# An antibody Fv against a Solitalea DUF4288 protein

The starting design is an antibody Fv, a pair of heavy-chain and light-chain variable domains, set against a helix and several strands of a DUF4288 domain-containing protein from Solitalea. Structures and mutation effects alike come from computer prediction, not measurement.

Target: MEWFIAKLVYQIQSGEGNHQPQFDEQLRLIQAADFSAALSKAKEVGLDQQTTFLNVKKELVNWRFIDVVALDKIQSVSDKSEVYSQIVETDSATEYLDDLRIRARKVRRQLIQLEHYI

Starting design: VH: QVQLQQSGAELVRAGSSVKMSCKASGYSSDDDLMNWVKQRPGQGLEWIGYIILGVDTKSYNEKFKGKTTLTVDRSSSTAYMQLRSLTSEDAAVYFCARGPIDGKSSKPGGLESWGQGTTLTVSS VL: DIQMTQTTSSLSASLGDRVTISCRASQDLTYWLNWYQQKPDGTVKLLIYYIERLLSGVPSRFSGSGSGTDYSLTISNLEHEDIATYFCQQNDFVRFTFGGGTKLEIK

Folding the sequences together gives this model.
Amino acid sequence: MEWFIAKLVYQIQSGEGNHQPQFDEQLRLIQAADFSAALSKAKEVGLDQQTTFLNVKKELVNWRFIDVVALDKIQSVSDKSEVYSQIVETDSATEYLDDLRIRARKVRRQLIQLEHYI
Amino acid sequence: QVQLQQSGAELVRAGSSVKMSCKASGYSSDDDLMNWVKQRPGQGLEWIGYIILGVDTKSYNEKFKGKTTLTVDRSSSTAYMQLRSLTSEDAAVYFCARGPIDGKSSKPGGLESWGQGTTLTVSS
Amino acid sequence: DIQMTQTTSSLSASLGDRVTISCRASQDLTYWLNWYQQKPDGTVKLLIYYIERLLSGVPSRFSGSGSGTDYSLTISNLEHEDIATYFCQQNDFVRFTFGGGTKLEIK
Repeated sequence: MEWFIAKLVYQIQSGEGNHQPQFDEQLRLIQAADFSAALSKAKEVGLDQQTTFLNVKKELVNWRFIDVVALDKIQSVSDKSEVYSQIVETDSATEYLDDLRIRARKVRRQLIQLEHYI
Repeated sequence: QVQLQQSGAELVRAGSSVKMSCKASGYSSDDDLMNWVKQRPGQGLEWIGYIILGVDTKSYNEKFKGKTTLTVDRSSSTAYMQLRSLTSEDAAVYFCARGPIDGKSSKPGGLESWGQGTTLTVSS
Repeated sequence: DIQMTQTTSSLSASLGDRVTISCRASQDLTYWLNWYQQKPDGTVKLLIYYIERLLSGVPSRFSGSGSGTDYSLTISNLEHEDIATYFCQQNDFVRFTFGGGTKLEIK
């Protein structure tokens, strides 16, 4: 049995869909004998984890599975090991870097918040 | 297992309104969707809309918004569909069908339970 | 706005045959394609959801396949009770469109 990491993508629609499109990208560990079995299991997980519920506004919220968009075998789990990697090409380096800085600042805010509670 | 019982056949004059019913029995959830589907003679199936049995939340196919009104009586687990301003184009069999939601877990992505259909004839 | 096309409106086959019914969508459905059976008396039943999953109680001689815009329902070892019209159906966030149906008759 081998370990794989799978990226599953869901689209989220609330009510009639009169909102900006929303997507949830999830990374999941999959244990399987080989790549084919891992892909089949990842798809099964994606379909089985779909959910539909009513929000506080009594609107139907739908978490709709789109597909498995990445699947990689995990070679080893040790300190500093790479388990997932993606090369991204963008139309604007400036916009991409600005977004990354916002996300990095959010991580640092988590540290500051934890220090206030100690 | 859910069973759906629809009201009997209707013969109604053009220009009038008609209201038909679909009663759910067996194990059902207040979060379940009751869908309505139209089938004209010799033709395929056309989705009208849904209503959620436990609340007054509903959604319509745009084609039917001015034609139809969906309501529910929660105490009797009965859904209703009213058709107004009847024309010969409204003469059809109308089905109610439940799915694909239970509100708490994965469900089949389709309409699991169907009523027997209500035949509507429109006279001039 | 998704259109569903079943080009074959009527199909005849013999008992015991393997029959394939086709369905085409105007766009990729990913996994959201279902199949229904309508008996001659008008009774409608869900057979298959998510392209290939059989609803509980559906005979294993039914199977579904396909991807992208092209989908198929296969009935192996055709039986007399399989005389029906078969509809494919897409599900776009609980907004449904059905194919025109394929009527299956026994020779």

Numbering runs sequentially along each chain. Light-chain Tyr31, Tyr50 and Arg53 gather around target Leu47, while light-chain Phe93 lies across target Gln11, Gln13, Asn62 and Arg64. Heavy-chain loops reach target Thr52, Leu54 and Leu60. Each candidate is compared with the reference, the best design so far.

## The helix and neighbouring strands

How does heavy-chain Y50Q/K104T with light-chain Y31K stack up against the starting design? Heavy-chain Tyr50 and Lys104 graze target Leu60 and Thr52, respectively. Light-chain Tyr31 rests on target Leu47, Phe65 and Asp67, hydrogen-bonding to the last.

Result: Far behind it in predicted binding. No reliable pose emerges. Losing the well-connected light-chain ring is a plausible cause, but the three mutations cannot be separated.

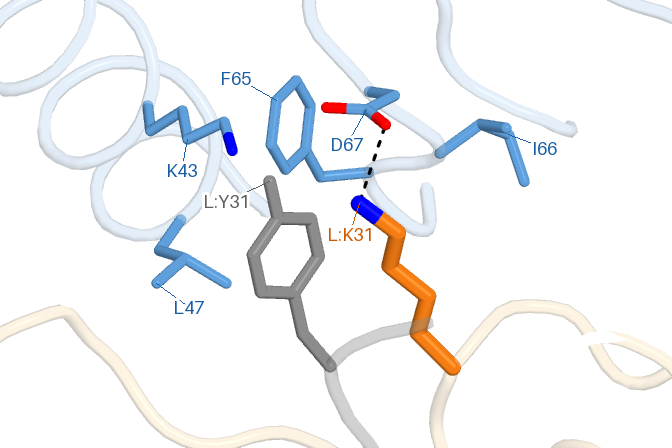
Light-chain Y31K near target Leu47, Phe65 and Asp67, with the old side chain gray, the new one orange and target residues blue. Here and below, any dashes link polar atoms that lie close in one sampled model; the text goes by what most predictions agree on, which may be fewer bonds.

After light-chain V94Y/R95K, does the Fv bind more or less avidly? Val94 only brushes target Leu60 and Asn62, and Arg95 forms a salt bridge with target Glu16.

Result: More avidly, the prediction suggests, and this becomes the reference. Tyr94 packs against target Thr52 and Leu60 and hydrogen-bonds to Thr52, while Lys95 keeps the bridge. The longer, hydroxyl-tipped ring may explain the gain, though neither mutation is tried alone.

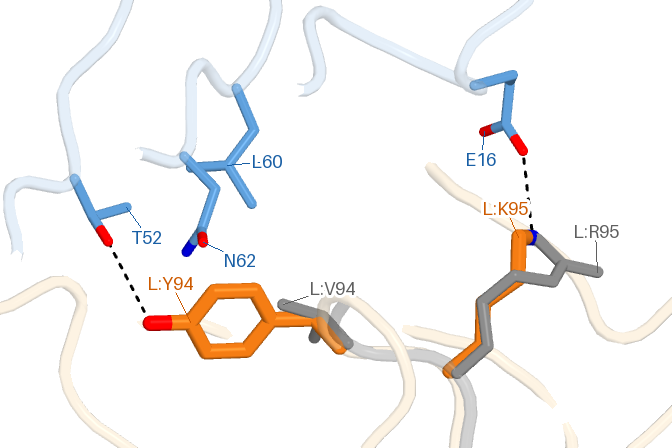
Light-chain V94Y/R95K with target Glu16, Thr52, Leu60 and Asn62.

## Around target Gln50 and Glu16

Is binding lower or higher after heavy-chain G103P with light-chain Y50D? Gly103 skims target Gln50, Thr51 and Thr52. Tyr50 leans on target Leu47 and hydrogen-bonds to Gln50.

Result: Neither; predicted binding is essentially the same, so the reference stays. Pro103 just reaches target Gln50, and Asp50 has no stable contact. A new hydrogen bond from the heavy-chain Ile101 backbone to target Thr52 may offset the loss.

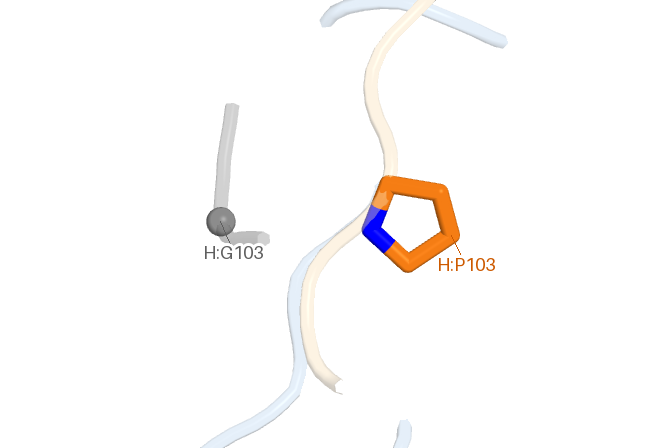
Heavy-chain G103P, with the old binder overlaid on the new pose and no target residue near enough to draw.

Were the Fv to carry heavy-chain D102N, how would it fare? Asp102 lightly touches target Gln50 and Thr52.

Result: Likely on par with the reference, which is kept. Asn102 grazes target Thr52, and its loop neighbours gain hydrogen bonds to target Gln49, Gln50 and Thr52. These bring no evident benefit, and the charge seems dispensable.

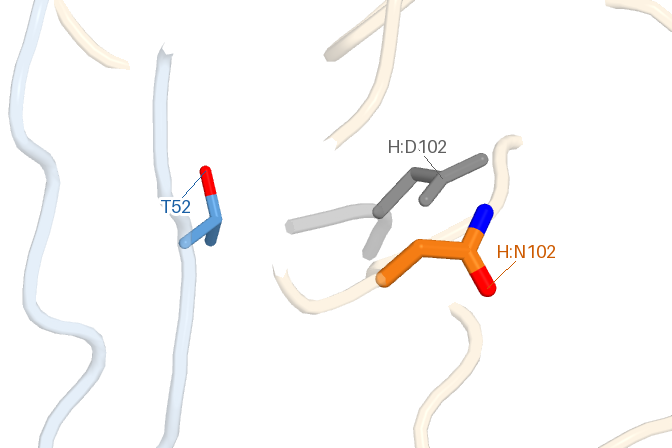
Heavy-chain D102N beside target Thr52.

Would heavy-chain K104G make the binder better? Lys104 shares a backbone-to-backbone hydrogen bond with target Gln50.

Result: Probably not; it looks unchanged and is set aside. Gly104 only skims target Leu47, Asp48 and Gln50, while the heavy-chain Ile101 backbone bonds to target Thr52. The loop appears able to trade one backbone bond for another.

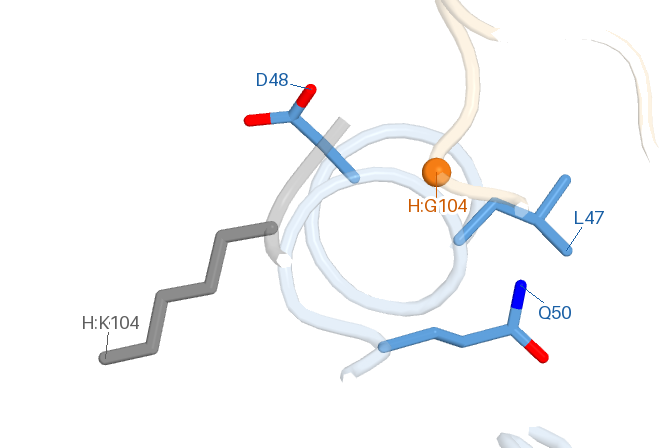
Heavy-chain K104G near target Leu47, Asp48 and Gln50, with the old binder overlaid on the new pose.

How does heavy-chain S59K compare with the reference? Ser59 hydrogen-bonds to target Glu16.

Result: Roughly level in predicted binding, so serine stays. Lys59 finds no lasting partner, and light-chain Lys95 loses its bridge to target Glu16, while light-chain Trp32 gains a hydrogen bond to target Gln50. Glu16 may contribute little, as is common for exposed charges.

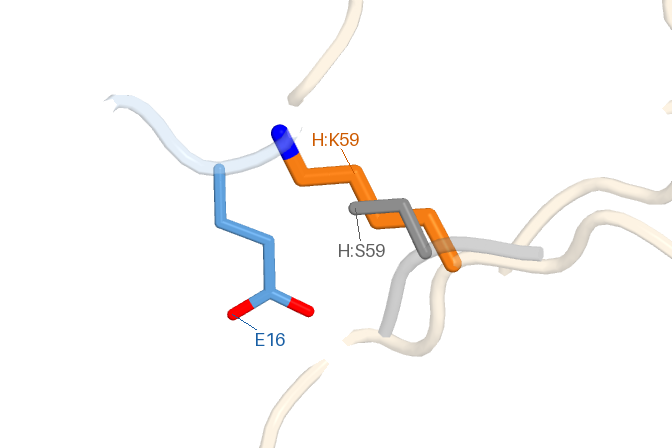
Heavy-chain S59K and target Glu16.

## Around target Arg64 and Ile66

After heavy-chain K104G with light-chain D92W, is binding more or less avid? Lys104 has its backbone bond to target Gln50, and Asp92 sits at the edge of target Arg64.

Result: Less avid, by prediction, and the pair is dropped. Gly104 brushes target Leu47 and Gln50, and Trp92 brushes target Gln11 and Arg64. Since K104G alone is neutral, suspicion falls on D92W, which replaces a complementary charge near the arginine with a bulky ring that finds little to pack against.

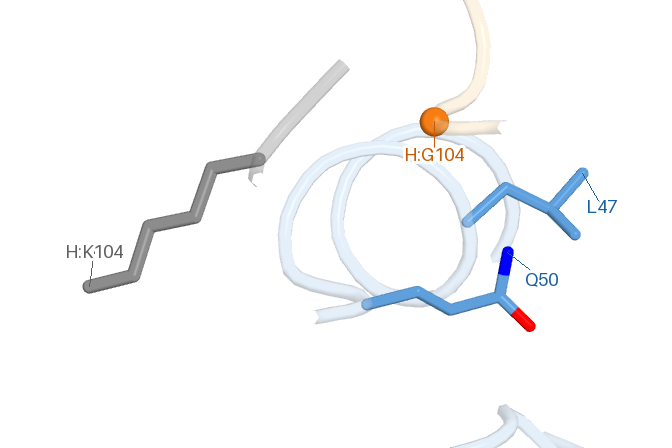
Heavy-chain K104G near target Leu47 and Gln50, with the old binder overlaid on the new pose.

Is binding lower or higher after heavy-chain V55A/D102N with light-chain T30F? Val55 packs against target Leu54 and Lys58. Asp102 grazes target Gln50 and Thr52, and Thr30 grazes target Ile66.

Result: Predicted binding is higher, and all three carry forward. Ala55 and Asn102 make only faint contact, but Phe30 and light-chain Tyr31 now both pack against target Ile66. Light-chain Asp92 bridges to target Arg64, as light-chain Asn91 loses its hydrogen bond there. Covering the hydrophobic isoleucine is a plausible reason, especially as D102N alone is neutral, but no single mutation can be credited.

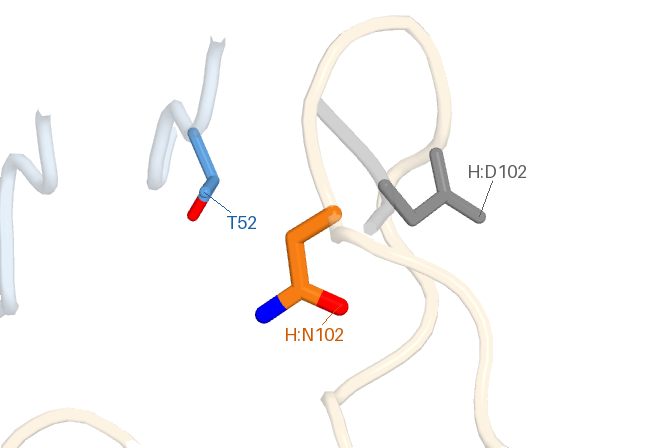
Heavy-chain D102N next to target Thr52.

Were the Fv to carry light-chain W32Q, how would it fare? Trp32 lies against target Gln50 and Arg64.

Result: Likely better than the reference, which it replaces. Gln32 still packs against target Arg64 and now hydrogen-bonds to Gln50. A smaller polar side chain probably suits these polar neighbours better than a bulky indole.

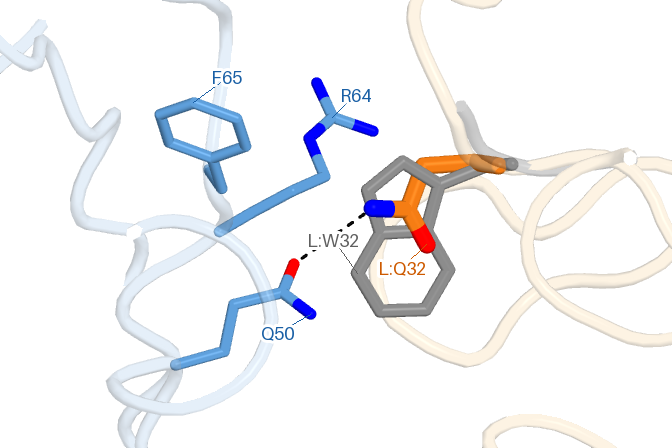
Light-chain W32Q among target Gln50, Arg64 and Phe65.

Would light-chain F93L improve the binder? Phe93 covers target Gln11, Gln13, Asn62 and Arg64.

Result: Probably not; it looks worse, so phenylalanine stays. Leu93 packs against only target Gln13 and Asn62, and heavy-chain Gly103 loses a backbone bond to target Thr52. A flat ring can span polar side chains and lie against arginine in a way leucine apparently cannot match.

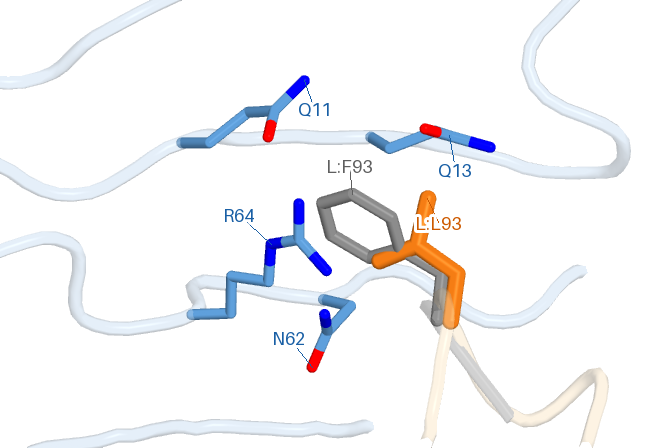
Light-chain F93L with target Gln11, Gln13, Asn62 and Arg64.

How does light-chain Q32H stack up against the reference? Gln32 bonds to target Gln50 and rests on Arg64.

Result: Roughly level, as modelled, and glutamine is kept. His32 retains the packing but bonds to the backbone of target Phe65 instead, while light-chain Asp92 loses its salt bridge. Either modest-sized polar residue seems to serve, whichever partner it finds.

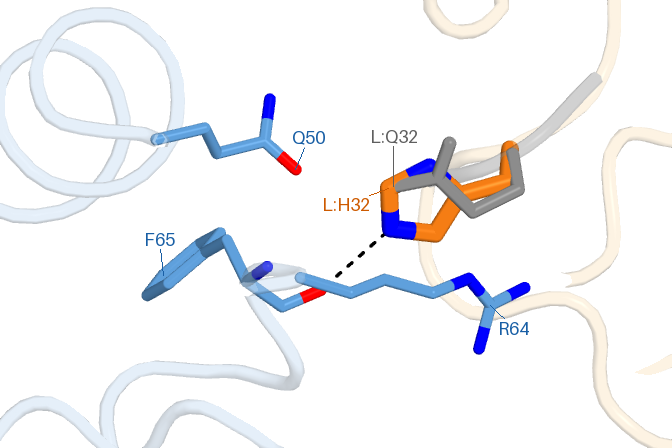
Light-chain Q32H among target Gln50, Arg64 and Phe65.

## Across the strands and helix

After heavy-chain Y50F with light-chain N91K, does the Fv bind more or less avidly? Tyr50 just touches target Leu60, and Asn91 just touches target Arg64.

Result: Less avidly, according to the prediction; neither is kept. Phe50 packs against target Leu60, but heavy-chain Ile52, Thr57 and Ser59 lose their holds on target Leu54, Lys58 and Glu16, even as other contacts form. Lys91 brings a positive charge near target Arg64. Either the shift or charge repulsion could be responsible.

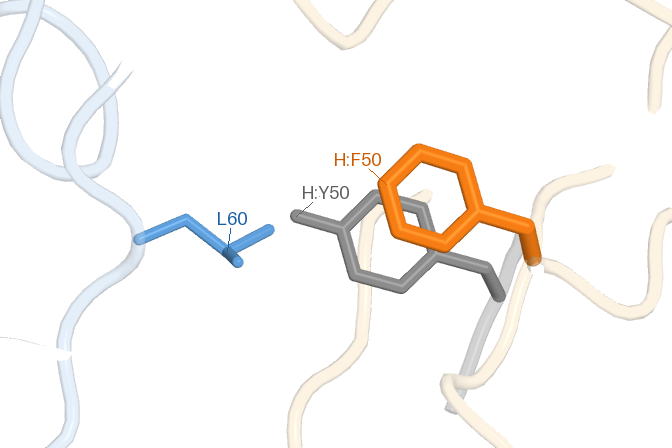
Heavy-chain Y50F beside target Leu60.

Is binding lower or higher after heavy-chain S105I? Ser105 skims target Leu47, Asp48 and Gln50.

Result: Neither; computed binding is essentially unchanged, and the reference stands. Ile105 makes no persistent contact, so its extra hydrophobic surface presumably goes unused.

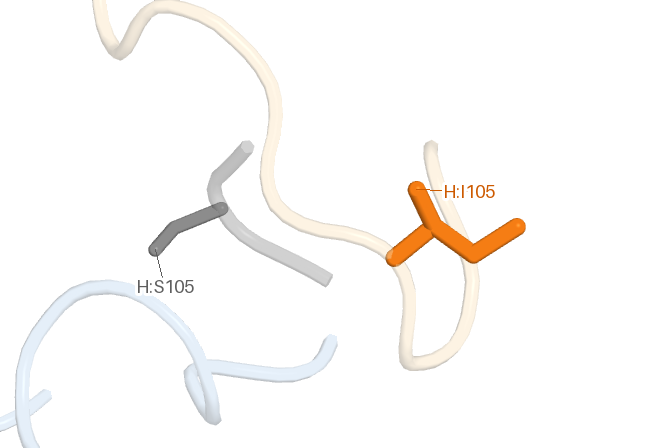
Heavy-chain S105I, with the old binder overlaid on the new pose and no target residue close enough to show.

Were the Fv to carry light-chain Y31F, how would it fare? Tyr31 now packs against target Lys43, Leu47, Phe65, Ile66 and Asp67, and hydrogen-bonds to Asp67.

Result: Likely on par with the reference, so tyrosine remains. Phe31 gives up the hydrogen bond and the Ile66 contact but keeps the rest. The hydroxyl seems optional, with the ring probably doing the work.

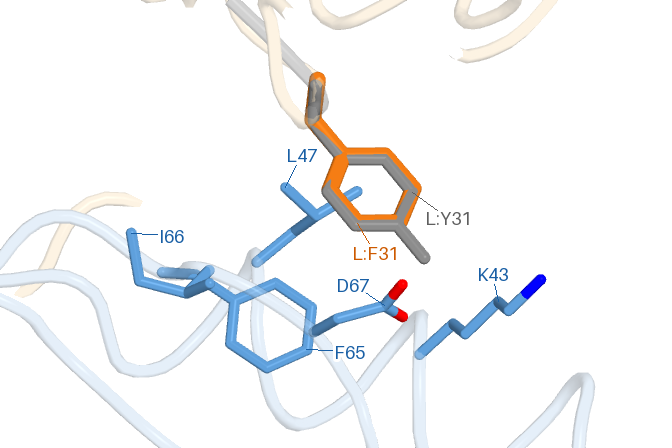
Light-chain Y31F with target Lys43, Leu47, Phe65, Ile66 and Asp67.

Would heavy-chain D31L/S106P make the binder better? Asp31 grazes target Leu54, and Ser106 grazes target Asp48.

Result: Probably not; it looks unchanged and is not adopted. Leu31 and Pro106 pack against those same partners, but heavy-chain Ile52 leaves target Leu54 and heavy-chain Gly103 loses its backbone bond to target Thr52. Gains and losses may cancel.

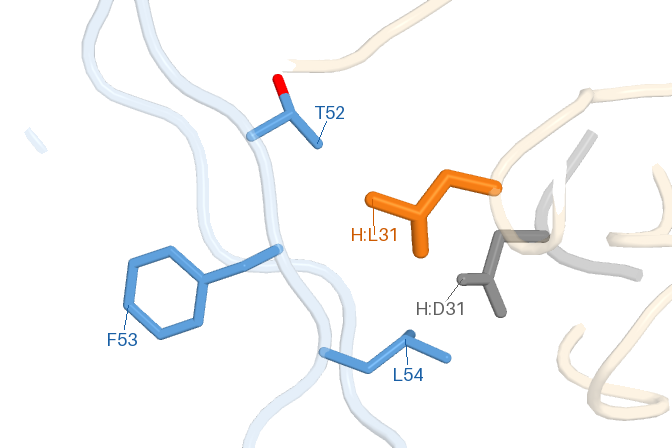
Heavy-chain D31L near target Thr52, Phe53 and Leu54.

How does heavy-chain D31T with light-chain F30E/N91K compare with the reference? Phe30 rests on target Ile66, while Asp31 and Asn91 lightly touch target Leu54 and Arg64, respectively.

Result: Behind it in predicted binding, so the reference holds. Thr31 packs against target Leu54, and Glu30 bridges to target Arg64 while still meeting Ile66. Lys91 hovers by target Asn62 and Arg64, and heavy-chain Ile101 loses its packing on target Thr52 and Leu60. N91K appears in both this setback and an earlier one, which makes it suspect, though losing the Phe30 ring may also matter.

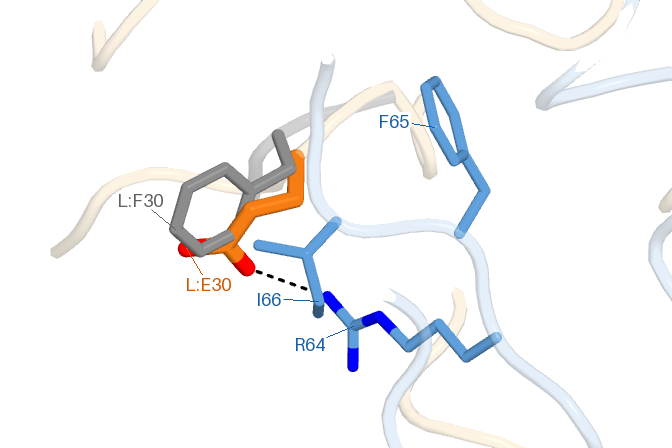
Light-chain F30E with target Arg64, Phe65 and Ile66.

## What this target wants

The best design carries heavy-chain V55A/D102N and light-chain T30F/W32Q/V94Y/R95K. Its modelled interface is confident, and its predicted binding is far better than that of the start.

Final design: VH: QVQLQQSGAELVRAGSSVKMSCKASGYSSDDDLMNWVKQRPGQGLEWIGYIILGADTKSYNEKFKGKTTLTVDRSSSTAYMQLRSLTSEDAAVYFCARGPINGKSSKPGGLESWGQGTTLTVSS VL: DIQMTQTTSSLSASLGDRVTISCRASQDLFYQLNWYQQKPDGTVKLLIYYIERLLSGVPSRFSGSGSGTDYSLTISNLEHEDIATYFCQQNDFYKFTFGGGTKLEIK

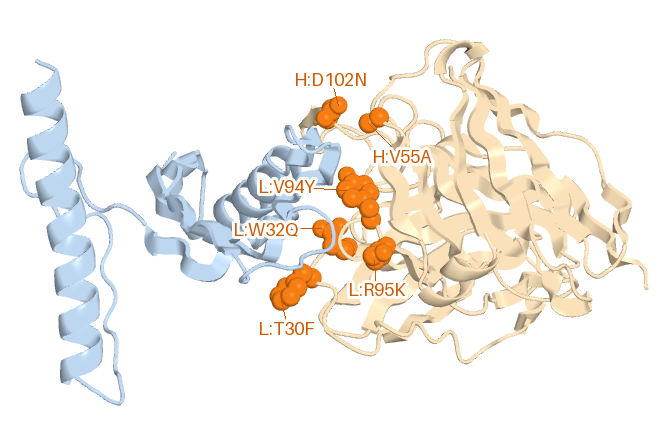
The whole final complex, with the target pale blue, the binder pale orange and side chains that differ from the start as orange spheres.

The predictions favor an interface carried largely by light-chain rings: Phe93 across target Gln11, Gln13, Asn62 and Arg64, and tyrosine or phenylalanine at light-chain 31 over target Leu47 and Phe65. Light-chain Tyr94 on target Thr52 and Leu60, and light-chain Phe30 on target Ile66, also look useful, although each arrives with other mutations. Near target Arg64, they favor glutamine or histidine over tryptophan at light-chain 32, with aspartate kept at light-chain 92.

Heavy-chain Ile52 and Ile101 add hydrophobic packing on target Leu54 and Leu60, while heavy-chain 102 to 106 tolerate several substitutions without clear gain. The predictions argue against leucine at light-chain 93 and, less directly, against lysine at light-chain 31 or 91 and tryptophan at light-chain 92. An added hydrogen bond or salt bridge is not in itself a sign of better predicted binding.